# Editing a minibinder against nucleoside phosphorylase

The target was a nucleoside phosphorylase from Arcobacteraceae.

Target sequence: MSQILIHTTSIIEAKPIIDFFNLQKLENSNKNEIYSNDDILLIISGVSKDLIVKSLDYIFKNYSISKAFDLSIASCSDGSIALGTLFCTNRFIGGLNFANVTTVEQSLETDENLDTLLVDKQALFFSQICKENIKDFYILKIVSDYFDEVEPTNEKIFELINNSILKWKNLI

Starting binder sequence: MSERLKRLKALLEEIKQGKDTPKKHMIELADDITEEDQEELIEIFEAGRAKGKKVYFRFYPDN

Predicted complex (target, then binder):
Amino acid sequence: MSQILIHTTSIIEAKPIIDFFNLQKLENSNKNEIYSNDDILLIISGVSKDLIVKSLDYIFKNYSISKAFDLSIASCSDGSIALGTLFCTNRFIGGLNFANVTTVEQSLETDENLDTLLVDKQALFFSQICKENIKDFYILKIVSDYFDEVEPTNEKIFELINNSILKWKNLI
Amino acid sequence: MSERLKRLKALLEEIKQGKDTPKKHMIELADDITEEDQEELIEIFEAGRAKGKKVYFRFYPDN
């Protein structure tokens, strides 16, 4: 029985998804934070290359995954794009907004040297692991800010991810 | 050839010229793009990426 993987790096981004799909926490997952139902497996990796790689390596070694998603907020270098706008960054599919993303380990304060619309902290590492393990995966980003001094609050992040689910759930 | 496809081909050539083109290209699309449109859009995206330009696609109406 294969499952759909949803990868997130934080509980704030995961919580609306856990609630929506009624996912239950798995016990004894070798210290990995994993939630599931019969069809979906969600992992919360943490926000670093090492944590992402370690968590995803554990998943692909221990579970049969048929399709995978990276789900997170992203900073956007075009102020005309509304907060909450969903982009796919690795697959061009009709009806789904498409843009490139740069993965950084440290938050950027400006967009002056970017050649991509979006910036996040995870897509590159997720993609590198998925390419070794699975063909069918999506990298999905929700616009959360424009590199402003005001960071989005946890409440805003939850709201943005929660409102996005109806936009991408049919990909599952 | 449709008018949309003609405009996409013209944009691709503009991006390939490089030096005097915009740094950013937002392309708004209806959900009725053809396979030929999609092939051209992929070429536009890759040409812009090769030139260090921000190319992105938004579908109308926005989801």

All structures and outcomes described here were predicted rather than measured, and real binding may differ.

## The binder's strands and their neighbours

Introducing Lys54Met + Tyr56Leu into the binder's second strand increased its predicted affinity. Lys54 had hydrogen-bonded to target Ser77 and formed a salt bridge with target Asp111. Methionine gave up both, stayed against target Asp115 and Thr116, and also reached Leu117. Leu56 lost tyrosine's contacts with target Asp78 and Ile81 but met Phe87, while binder Met26 settled against target Ile81. Both edits were carried into the parent sequence, the best design so far.

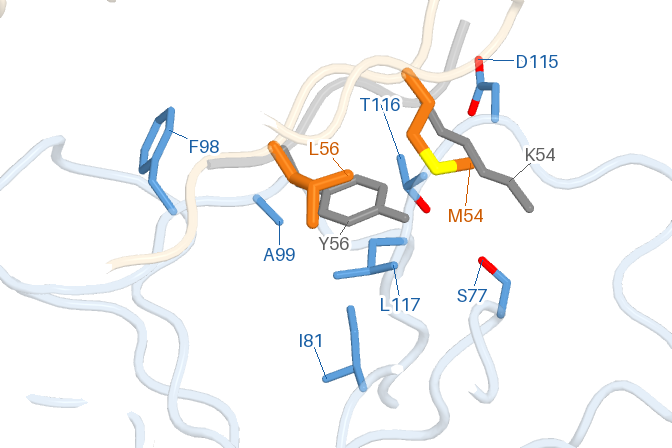
Lys54Met + Tyr56Leu near target Ser77, Ile81 and Leu117, with old side chains gray, new ones orange and target residues blue. Each close-up shows one of several predicted models, with close polar atoms joined by dashes; some don't hold up in repeat predictions, and the text doesn't count them.

The Met26Lys + Leu56Tyr design, built from that parent sequence, was predicted to be the stronger binder. On the first strand, Lys26 traded a nonpolar contact with target Ile81 for a salt bridge to Asp78 and a hydrogen bond to Ser80. The restored Tyr56 again hydrogen-bonded to target Asp78, while binder Lys24 switched from that aspartate to the backbone of target Ser77. Polar partners plausibly suited this acidic spot, though neither edit was isolated. Both were kept.

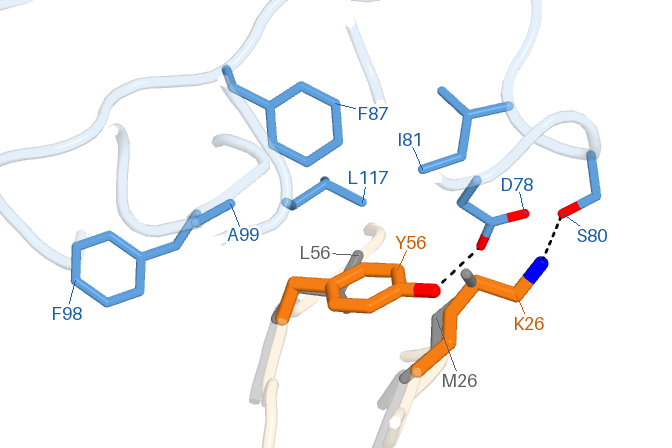
Met26Lys + Leu56Tyr beside target Asp78, Ser80 and Ile81.

Introduced into the first strand and second helix, Lys24Gly + Leu41Ile severely compromised the modelled affinity. Lys24 had bonded to target Ser77, and Leu41 had rested on target Phe92. Glycine loosens strands and isoleucine suits helices less than leucine, but the binder could not be placed reliably, leaving the cause unresolved.

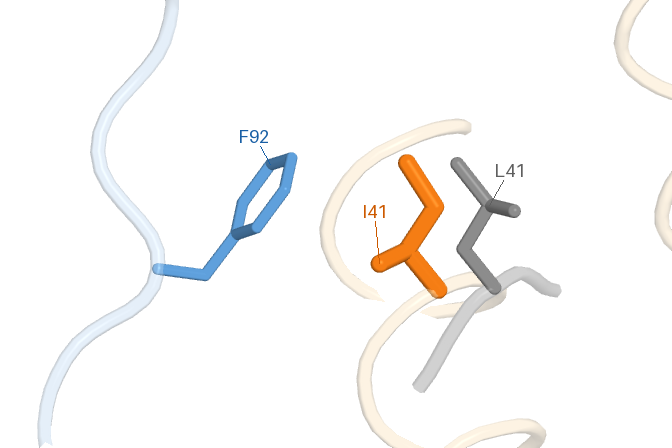
Leu41Ile beside target Phe92.

The Lys54Met edit was then reversed: the Met54Lys design was predicted to engage the target far less strongly than the parent sequence. Lysine recovered its bonds to target Ser77 and Asp111 but lost Leu117, and binder Lys26 lost its salt bridge. Nonpolar packing seemed more valuable at position 54, perhaps because a partly buried charge must shed water.

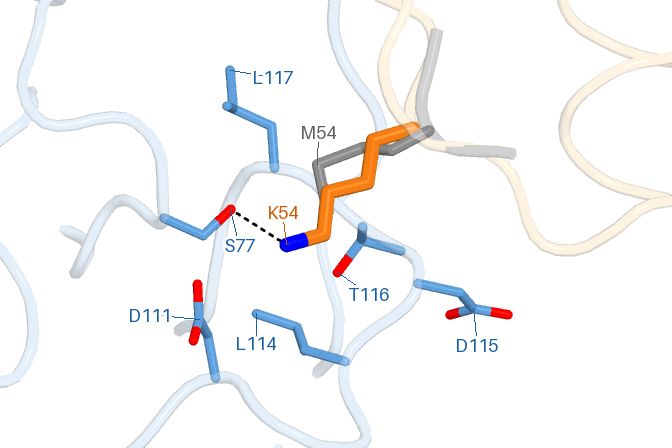
Met54Lys among target Ser77, Asp111 and Leu117.

## Around target Phe92 and Phe98

Under Phe57Val + Pro61Glu, the modelled interface became much weaker. On the second strand, Phe57 had lain against target Phe92 and Phe98; valine retained only the backbone hydrogen bond to Phe98. Binder Lys26 also lost both polar contacts. Loop position 61 had no stable partner before or after, which made the missing ring the likelier cause.

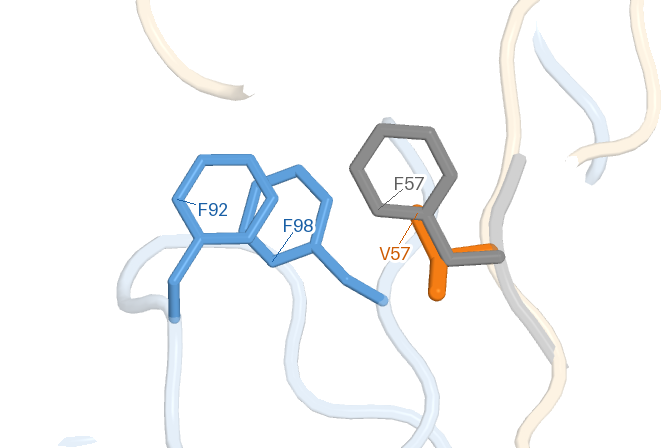
Phe57Val beside target Phe92 and Phe98.

Following Ile33Ser, in a binder loop, the complex was predicted to be far less stable. Isoleucine had touched target Phe92, whereas the small, polar serine found no lasting contact. Binder Gln38 and Leu41 also lost that ring, although Phe45 gained it. Ile33 probably helped organize a hydrophobic cluster around target Phe92.

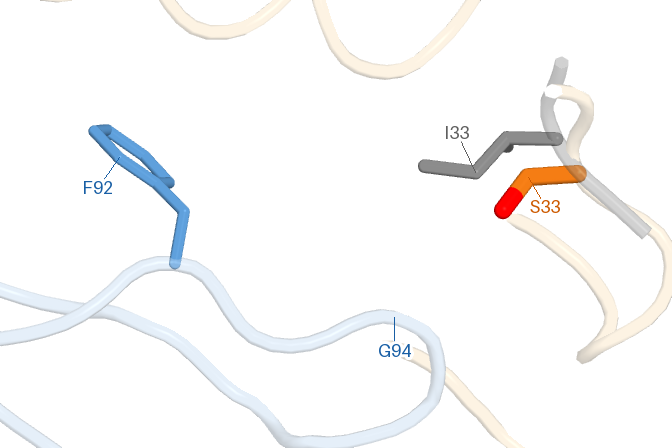
Ile33Ser near target Phe92 and Gly94.

Introducing Tyr56Phe + Phe57Tyr sharply decreased the predicted affinity. The first edit removed the hydroxyl that bonded to target Asp78, and the second added one to the ring lying against target Phe92 and Phe98. Either could have mismatched its surroundings, but no trustworthy bound arrangement emerged to distinguish them.

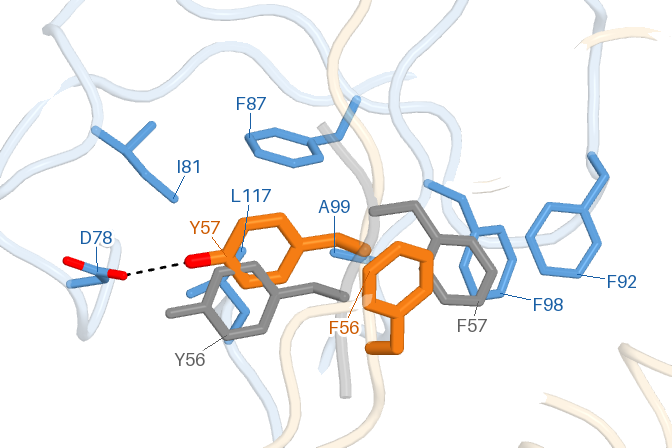
Tyr56Phe + Phe57Tyr near target Asp78, Phe92 and Phe98.

Built from the parent sequence, the design with Phe57Val alone was much the weaker binder in the prediction. Valine kept the backbone bond and this time touched target Phe98, but it missed Phe92. Binder Lys24 and Lys26 lost their polar contacts too. Shrinking this side chain was therefore enough without Pro61Glu, suggesting that the ring helped seat both strands.

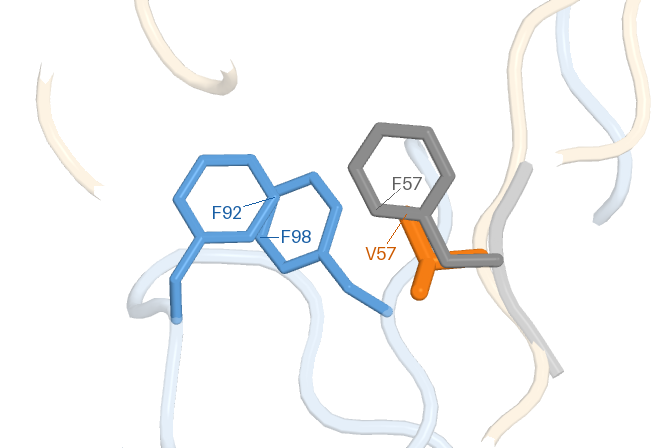
Phe57Val alone beside target Phe92 and Phe98.

## The target loop from Asp115 to Leu117

Introduced into the second strand, Met54Ile improved the computed affinity. Isoleucine met the same target residues as methionine, Asp115, Thr116 and Leu117, while binder Lys24 added packing against target Ser77. Such similar contacts explained little, but isoleucine's branched, less flexible side chain favors strands and may have held the nonpolar surface steadier. Ile54 joined the parent sequence.

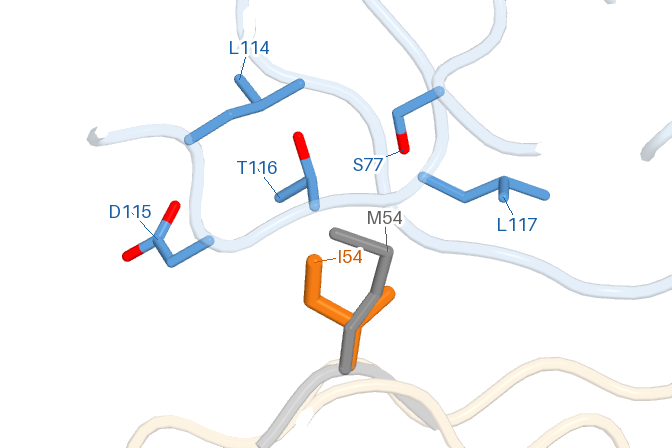
Met54Ile against target Asp115, Thr116 and Leu117.

## The binder's second helix

The Gln38Asp + Asp62Asn design was expected to engage the target much less strongly than the parent sequence. The shorter Asp38 still touched target Phe92 but lacked glutamine's hydrogen bond to its backbone. Loop residue 62 lost a marginal contact with target Asn97, and binder Lys26 let go of target Asp78 and Ser80. Aspartate's poor fit to helices may have contributed, but the two edits could not be separated.

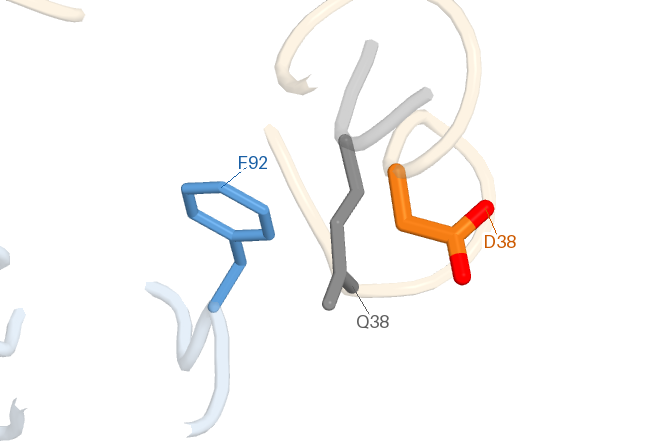
Gln38Asp beside target Phe92, with the old binder laid onto the new pose.

Under Lys26Tyr + Gln38Ala, the predicted interface became far weaker. Tyrosine removed the charge that had paired with target Asp78, and alanine removed the amide that had bonded to target Phe92. The binder's position was too uncertain to show which mattered.

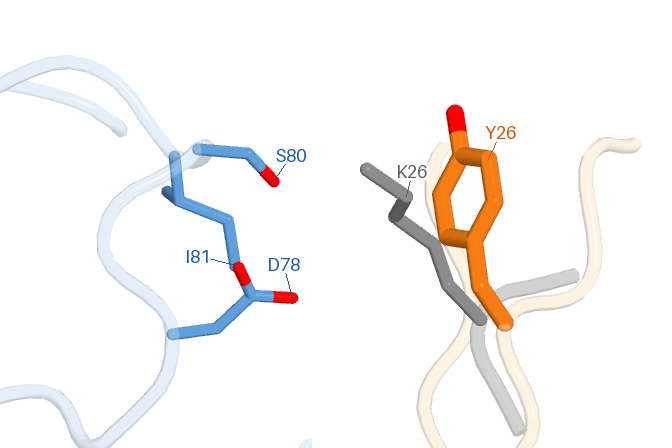
Lys26Tyr near target Asp78, Ser80 and Ile81.

Following Glu40Val, the modelled complex was about equally stable. Neither side chain made a persistent target contact, which probably explained why exchanging a charge for a nonpolar group mattered so little. The parent sequence kept Glu40.

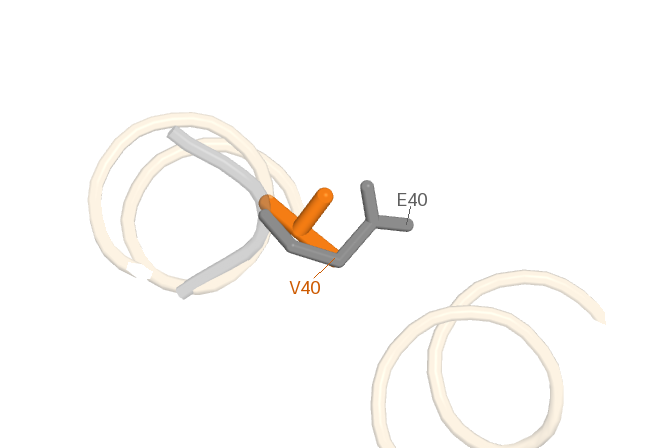
Glu40Val, with no target residue close enough to draw.

Introducing Phe45Tyr + Arg49Gly greatly decreased the expected affinity. Phe45 had rested against target Phe98 and Asn100, while Arg49 had only grazed Asn100. Glycine may have destabilized the helix, but without a dependable model of the complex, the contacts offered no explanation.

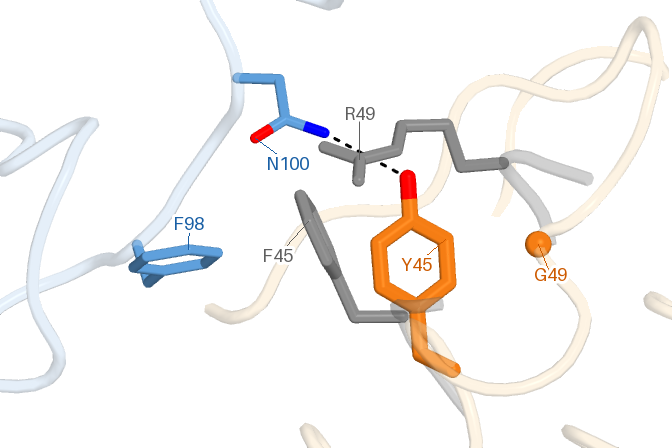
Phe45Tyr + Arg49Gly near target Phe98 and Asn100.

The Leu41Val + Arg49Thr design was predicted to be a far weaker binder than the parent sequence. Val41 still reached target Phe92, but its neighbour Ile42 no longer did, and Thr49 lost arginine's faint contact with target Asn100. Both new side chains branch close to the backbone, which may have unsettled the helix.

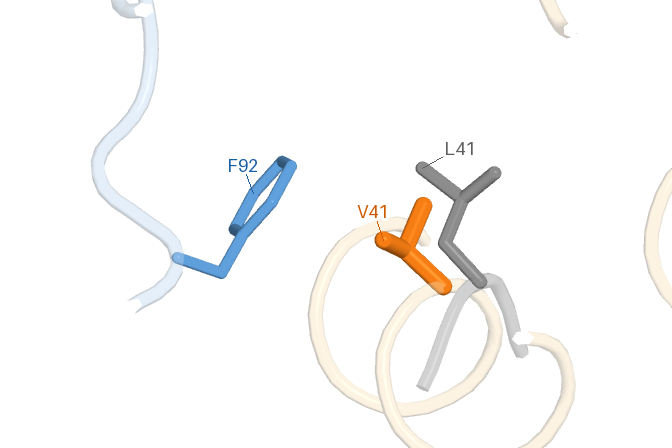
Leu41Val beside target Phe92.

Introduced alone, Phe45Lys badly compromised the predicted affinity. Lysine kept contact with target Phe98 and Asn100, added Ala99 and hydrogen-bonded to Asn100. Binder Arg49 gained a salt bridge to target Asp115, but binder Lys26 lost both its bonds. The new polar contacts apparently could not make up for those bonds and the aromatic ring.

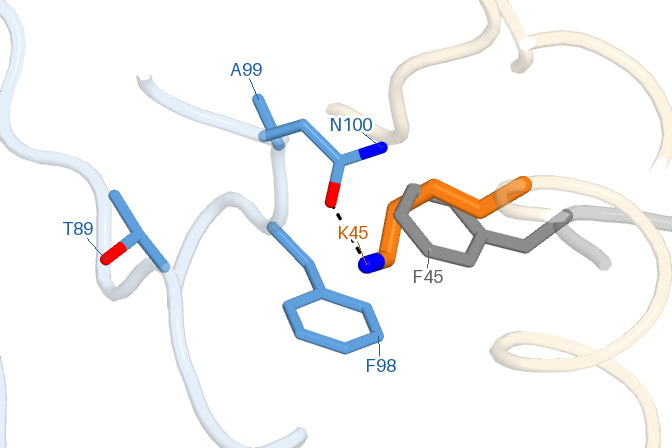
Phe45Lys beside target Phe98, Ala99 and Asn100.

In the prediction, the Gln38Glu + Phe45Tyr design engaged the target about as strongly as the parent sequence. Glu38 stayed against target Phe92 without the backbone hydrogen bond, while Tyr45 preserved the ring contacts and added a hydrogen bond to target Asn100. The edits may have been neutral or may have offset each other, and neither was kept. Tolerance of tyrosine here pointed toward Arg49Gly as the problem in the earlier pair.

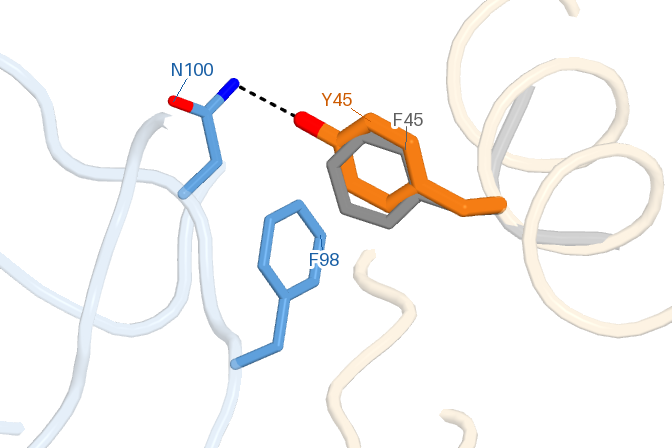
Phe45Tyr beside target Phe98 and Asn100.

## Target Phe87 and the loop from Phe92 to Asn97

Under Leu41Phe + Arg58Gln, the computed interface became much weaker. Phe41 touched target Phe92 as leucine had. On the second strand, Arg58 had lain across target Thr85 and Phe87, whereas glutamine met Asn97 instead. Either that lost packing or the extra bulk at position 41 could have been responsible.

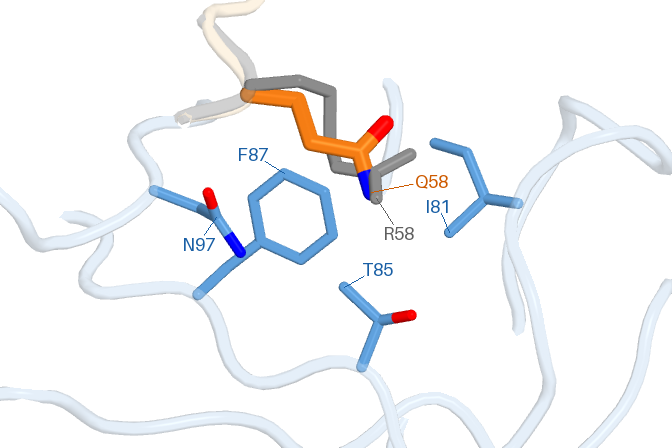
Arg58Gln among target Thr85, Phe87 and Asn97.

Following Phe59Leu, also on the second strand, the predicted complex was far less stable. Leucine kept the backbone hydrogen bond to target Asn97 and contact with Gly95 and Leu96, but no longer reached Phe92 or Gly94. A new bond from binder Asn63 to the backbone of target Gly95 did not compensate. Covering this loop seemed to require a broad ring as well as nonpolar character.

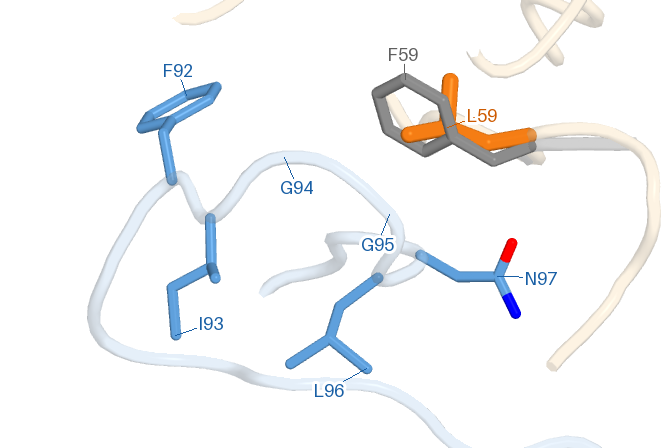
Phe59Leu along the target loop from Phe92 to Asn97.

## The whole interface

The best design carried Met26Lys + Lys54Ile relative to the start. It was predicted to bind far better, with a confidently modelled interface.

Final binder sequence: MSERLKRLKALLEEIKQGKDTPKKHKIELADDITEEDQEELIEIFEAGRAKGKIVYFRFYPDN

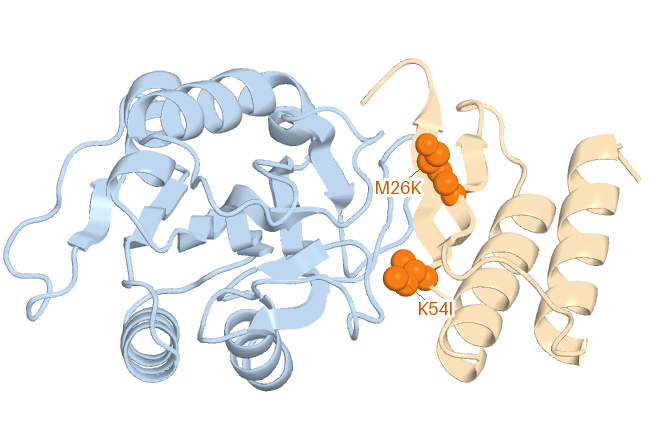
The final complex, with the target pale blue, the binder pale orange and the changed side chains, Lys26 and Ile54, as orange spheres.

The predictions favored a hydrophobic cluster around target Phe92 and Phe98, beside backbone hydrogen bonds from the binder's second strand. Single edits supported binder Ile33, Phe57, Phe59 and an aromatic ring at position 45. Binder Gln38, Leu41 and Ile42 completed the cluster, and Arg58 covered target Thr85 and Phe87, though none was tested alone.

At binder position 54, the predictions preferred a nonpolar side chain, isoleucine above methionine, to lysine. Around target Ser77, Asp78 and Ser80, they favored designs with positive charges and hydrogen-bond donors, supplied together by binder Lys24, Lys26 and Tyr56.

They disfavored shrinking the binder's rings at 57 and 59, placing serine at 33, or exchanging nonpolar packing for lysine at 45 or 54, even when new polar bonds formed. Paired edits also suggested, less firmly, avoiding side chains poorly suited to a helix at binder positions 38, 41 and 49.